Researcher: The target is an SMI1 / KNR4 family (SUKH-1) protein from Selenomonas ruminantium: MNYMELLDVNNGISDDVITAVEKEMKIKFPKEYRDFMLKYNGCEGEIGQLSYISMWKIEELEELNKSYSVEEFTPNFVYFGSDGGDMAYAFDFSAGEVSYIEFPFMSIDESDKEVLGATLDEFFMTLYKRR

The starting nanobody, numbered sequentially, is: QVQLVESGGGLVQPRGSLRLSCAASGFTGDLLIASWYRQAPGKEREMVSTIFPGLGKTNYSDSVKGRFTISRDNAKNTVYLHMNSLKPEDTAVYYCNAKFPGGLPWGQGTQVTVSS

Structure prediction before any mutation:
């Protein structure tokens, strides 16, 4: 099933821009996310029957994470998008392997997360399969 | 300490209007997010509307979309919920919850009653 069918995608971004964002935010993006952003610098739209995704442009991540005080409240998370409603999509760096999570914008408790996948493909497929 | 005080609730006839206010005081930074929730007797608290200043977006539950409008006046530290076309099922205690640097306070609620 092609979960990208209805998504609006942006043109890809250069490797240099991704590396600059990693340096500024002091993180290392998962390889699958980096590879996706080289092809499509974010996307937006419905995925599956019940889900919406707004994956932000990579150059917006630092400012948006500052605007939500993510480092203050949930220092192990970095937000990369939203469901167009009350839920952020984020990387969780708390374990050795980065995971992709859903987290309420109105929460300050990292345990309120829901893990959506260990890879970007799993993340998209989880959203796609929701009923 | 950040404090939120709701006001503007009351008794109103069906198809009437009310404007709720959520006044914030004691905060030292910009509003990050604000939401209105409501809780009717015997029901769970539910989201009504949220404003995301950083994203320039607003969100509404399906039950109020097209009838309610959330807004803010940053200069007065106030978030509003303008409620139009009120129905008996809108009867509830309405709560403001807002996220600021340093915290996520709740207001104490304001009662809205729409006569049946």

Modeller: All the structures and effects described here are computed rather than measured.

Researcher: What does the first step, L32I/G54A, do?

Modeller: Predicted binding is improved, and this becomes the reference. Both CDR1 position 32 and CDR2 position 54 go from grazing the target's Y68 to packing against it, and an aromatic ring suits such nonpolar partners. The binder's N59 also settles against target G85, hydrogen-bonding to its backbone. Neither mutation can be credited alone.

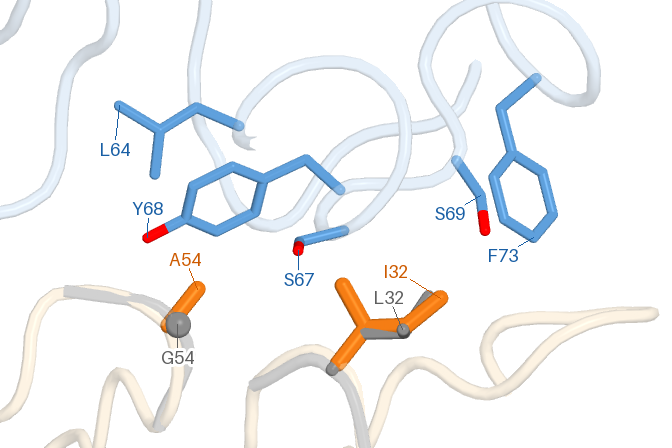
L32I/G54A near target S67, Y68 and F73, with old side chains gray, new ones orange and target residues blue. Throughout, dashed lines are the polar contacts of just the one model drawn; some don't hold up in repeat predictions, and the text doesn't count them.

Researcher: And enlarging position 54 further, with A54V?

Modeller: Predicted binding is essentially unchanged, so alanine stays. Valine reaches target S67 as well as Y68, but the binder's N59 loses its hydrogen bond to G85. The extra bulk seems to bring no net benefit.

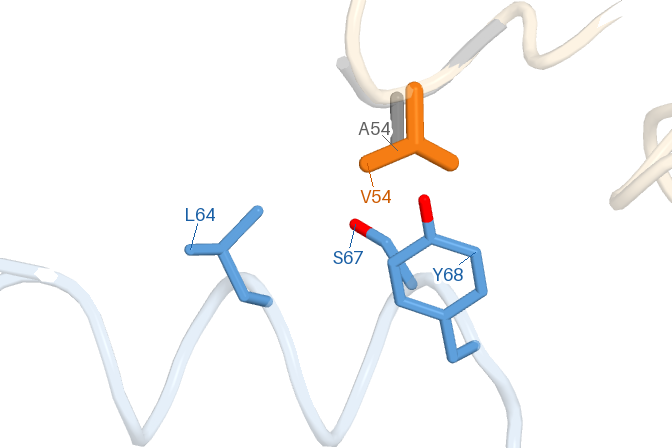
A54V beside target L64, S67 and Y68.

Researcher: What about T50A/N59E in CDR2?

Modeller: The pair is predicted to destabilize the complex greatly. Threonine lightly touched target D86, whereas alanine makes no lasting contact. Glutamate still lies against G85 and trades that backbone hydrogen bond for one to D86, but brings its negative charge close to the aspartate's. Repulsion is a plausible cause, though losing the threonine may also matter.

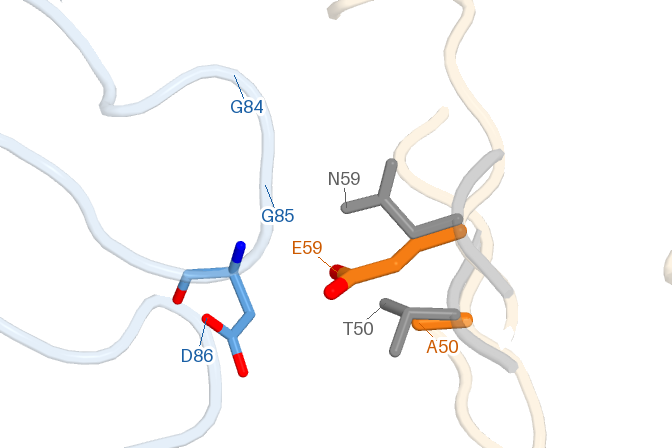
T50A/N59E by target G84, G85 and D86.

Researcher: In CDR3, how does G102L/L104N fare?

Modeller: Predicted binding is sharply reduced. In the reference, the backbone of G102 hydrogen-bonds to target E72, and L104 rests against target M106, S107 and I108. The variant cannot be placed reliably, so its contacts are unknown. Either the lost glycine flexibility or a polar amide on a largely nonpolar patch could be responsible.

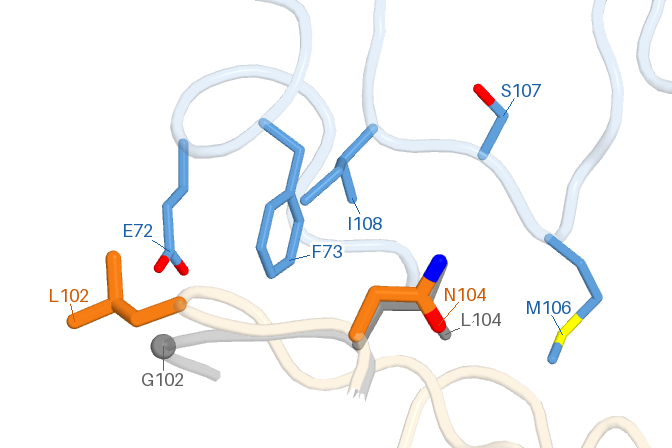
G102L/L104N laid onto the reference pose, with target E72, M106 and I108.

Researcher: Next is S35M/A98Y.

Modeller: This step is predicted to destabilize the complex. Methionine in CDR1 packs against target M106, which serine only brushed, while CDR3 position 98 remains marginal even as tyrosine. The binder's K99 gains contact with M106, but L104 loses it, and N59 loses its hydrogen bond to G85. The added bulk may displace useful contacts.

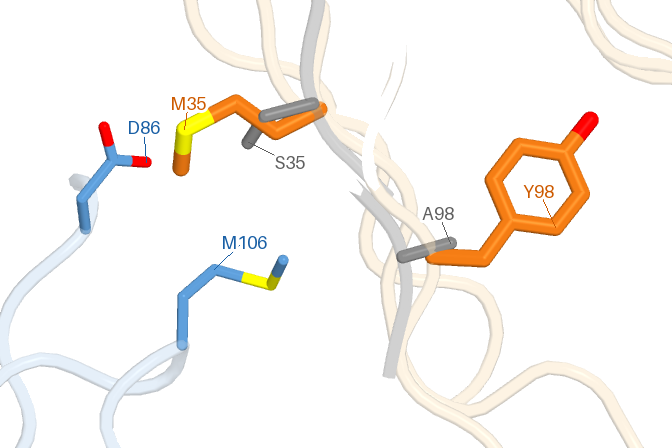
S35M/A98Y near target D86 and M106.

Researcher: What happens with L104G alone?

Modeller: Predicted binding is greatly reduced. Leucine's packing on target M106, S107 and I108 shrinks to a faint touch on I108. The binder's S35 now meets M106, but that apparently cannot replace a hydrophobic side chain at 104.

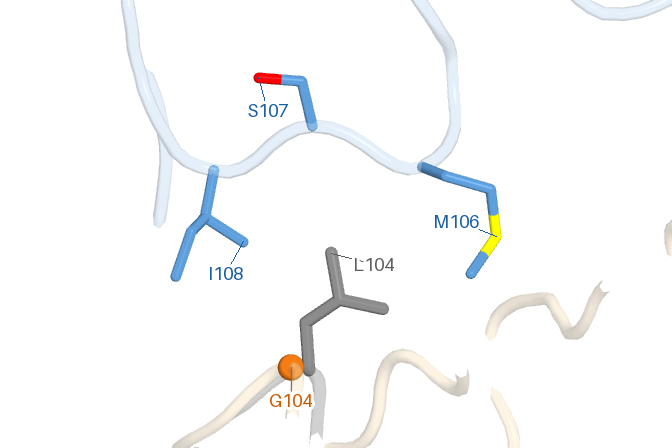
L104G opposite target M106, S107 and I108.

Researcher: And a charged residue there, L104D?

Modeller: It is predicted to destabilize the complex severely, and no trustworthy pose emerges. A carboxylate would probably pay heavily for shedding water where leucine covered the target's M106 and I108.

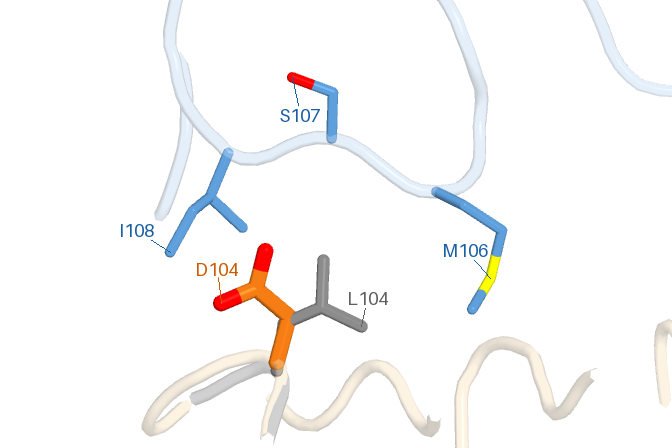
L104D laid onto the reference pose, with target M106, S107 and I108.

Researcher: Back in CDR2, what does F52L do?

Modeller: It leaves predicted binding about the same, and phenylalanine stays. Leucine keeps the packing against target F105 and adds some against Y68, so an aromatic ring appears dispensable for that contact.

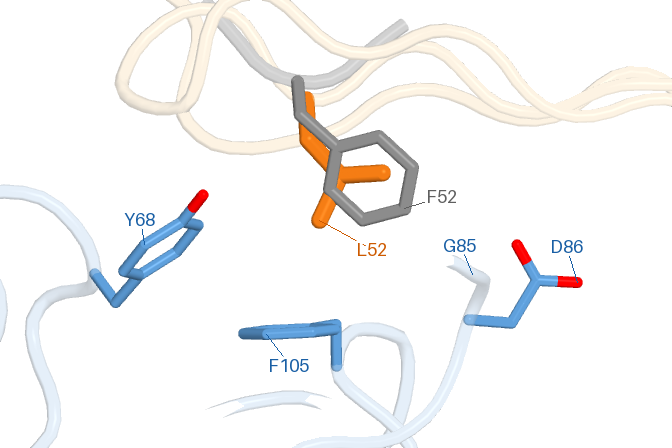
F52L with target Y68, G85 and F105.

Researcher: How about S35T/F52I?

Modeller: Here predicted binding is reduced by a wide margin. Threonine makes fuller contact with target M106 than serine did, and isoleucine meets Y68 and F105, as leucine did. These contacts don't explain the drop, and neither mutation is isolated.

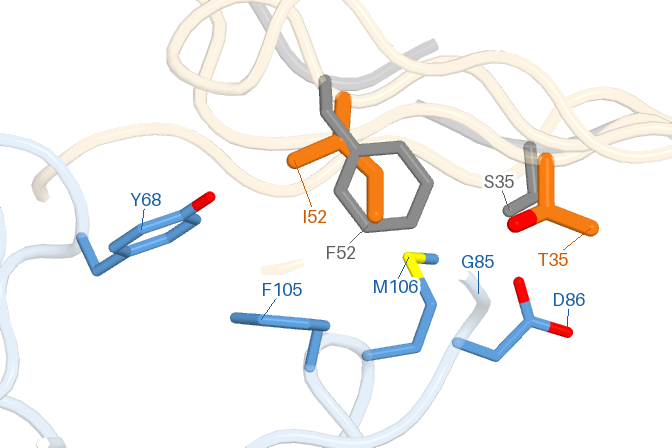
S35T/F52I with target Y68, F105 and M106.

Researcher: What comes of S35L/N59H?

Modeller: Together they are predicted to destabilize the complex strongly. Leucine presses against target D86 and M106, and the binder's K99 also reaches M106. Histidine shifts the backbone hydrogen bond from target G85 to G84 and lies against both. Crowding, or a nonpolar group beside the charged D86, might outweigh the added contacts.

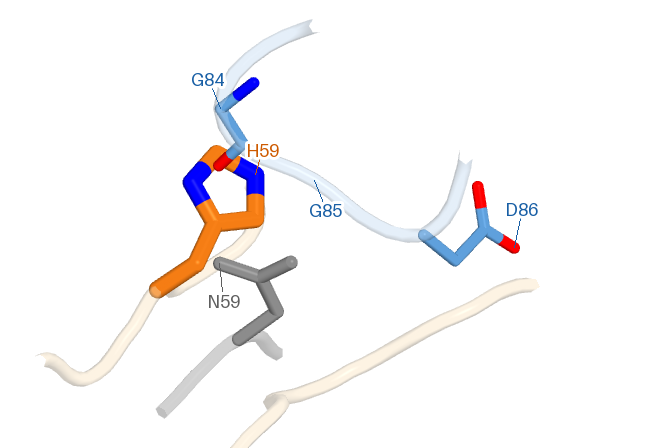
N59H beside target G84, G85 and D86.

Researcher: And G102V by itself?

Modeller: Predicted binding is reduced. The backbone hydrogen bond to target E72 disappears with nothing stable in its place, and the binder's L104 slips off I108. Glycine may permit a CDR3 shape that larger residues disfavor, which would also fit the earlier variant containing G102L.

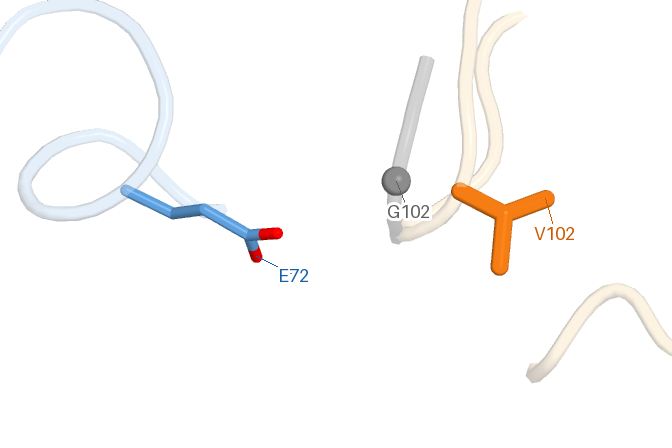
G102V near target E72.

Researcher: What does F52H give?

Modeller: It is predicted to stabilize the complex and joins L32I/G54A in the reference. Histidine still packs against target F105, and its ring nitrogens allow hydrogen bonds to Y68 and the G85 backbone, which phenylalanine and leucine side chains cannot make. These probably account for the gain, even though the binder's N59 gives up its own bond to G85.

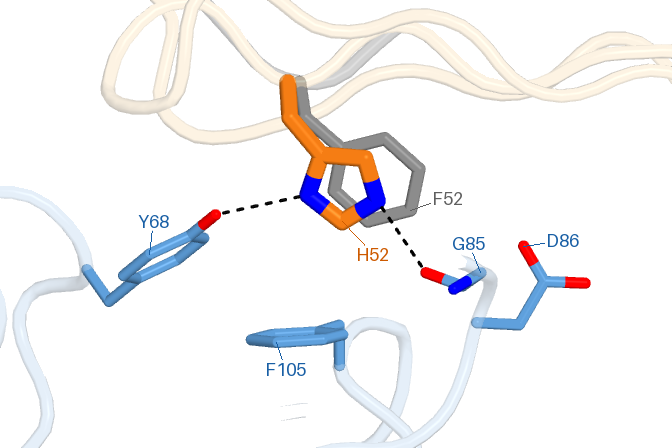
F52H among target Y68, G85 and F105.

Researcher: On that background, what about N59T?

Modeller: Predicted binding is improved, so threonine is carried forward. Asparagine was lying against target G85, whereas threonine only skims G84, G85 and D86. The contacts offer no clear reason for the gain.

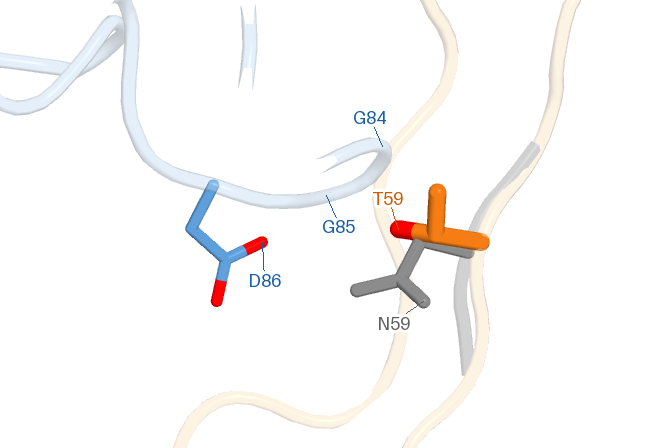
N59T next to target G84, G85 and D86.

Researcher: How does S35G/L104V compare?

Modeller: There is no appreciable change in predicted binding, and the reference stands. Glycine largely lets go of target M106, which serine was by now packing against. Valine holds M106 but loses S107 and I108, and the binder's H52 loses its bond to G85. Possibly in compensation, the binder's T50 packs against D86, T59 hydrogen-bonds to it, and K99 meets M106. A smaller hydrophobic residue at 104 is thus tolerated, at least in this pairing.

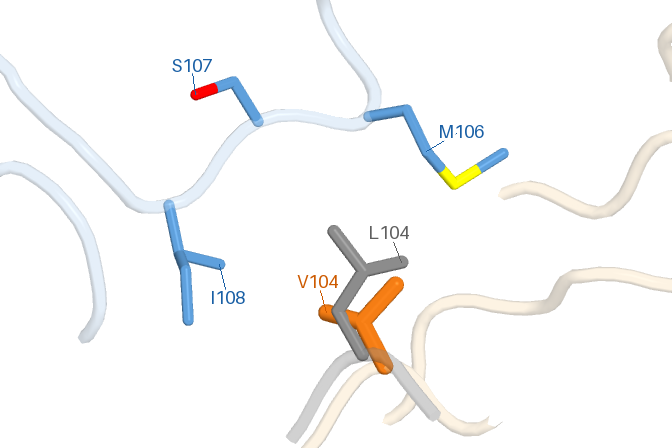
L104V facing target M106, S107 and I108.

Researcher: And S35V?

Modeller: Predicted binding is effectively unchanged, so serine remains. Both residues sit against target M106. Since valine is tolerated, branching at 35 seems an unlikely sole explanation for the S35T/F52I result, although the background differs.

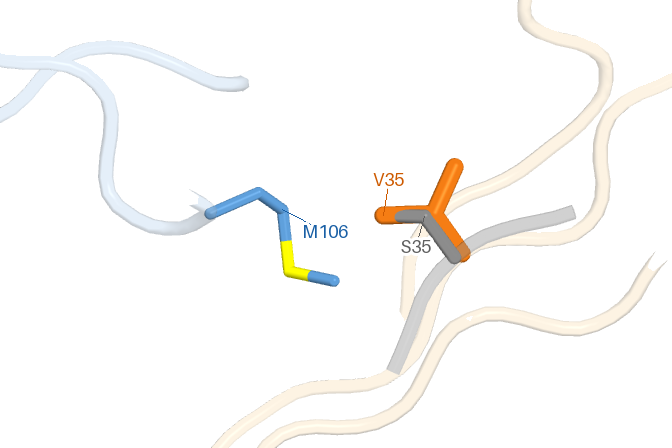
S35V against target M106.

Researcher: Which design comes out best overall?

Modeller: The one with L32I/F52H/G54A/N59T, whose predicted binding is greatly improved over the start, with a confidently modelled interface: QVQLVESGGGLVQPRGSLRLSCAASGFTGDLIIASWYRQAPGKEREMVSTIHPALGKTTYSDSVKGRFTISRDNAKNTVYLHMNSLKPEDTAVYYCNAKFPGGLPWGQGTQVTVSS

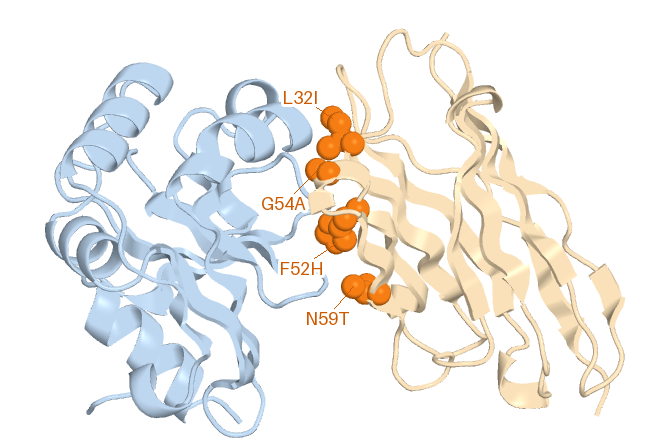
The final complex, with the target pale blue, the binder pale orange and side chains that differ from the start as orange spheres.

Researcher: What does this target want from a binder?

Modeller: The predictions favor nonpolar packing on two patches, supported by hydrogen bonds. The binder's I32, A54 and L55 surround target Y68, with L55 also reaching W56 and L64. On the other patch, the binder's I33 covers target F105 and M106, S35 and N97 meet M106, and L104 spans M106 to I108.

Between the patches, histidine is favored at binder position 52, where it both packs against F105 and hydrogen-bonds to Y68 and G85. The binder's T50 hydrogen-bonds to target D86, framework M47 rests against that aspartate, and a small, neutral threonine is preferred at 59. In CDR3, K99 lies against target F73 and bonds to the backbone of F105 and S107, while glycine at 102 appears to preserve the bond to E72.

The predictions argue against glycine or aspartate at 104 and against valine at 102. Less certainly, because they come from paired mutations, they disfavor negative charge near target D86 and bulky residues at binder position 35. Extra contacts alone do not reliably improve predicted binding.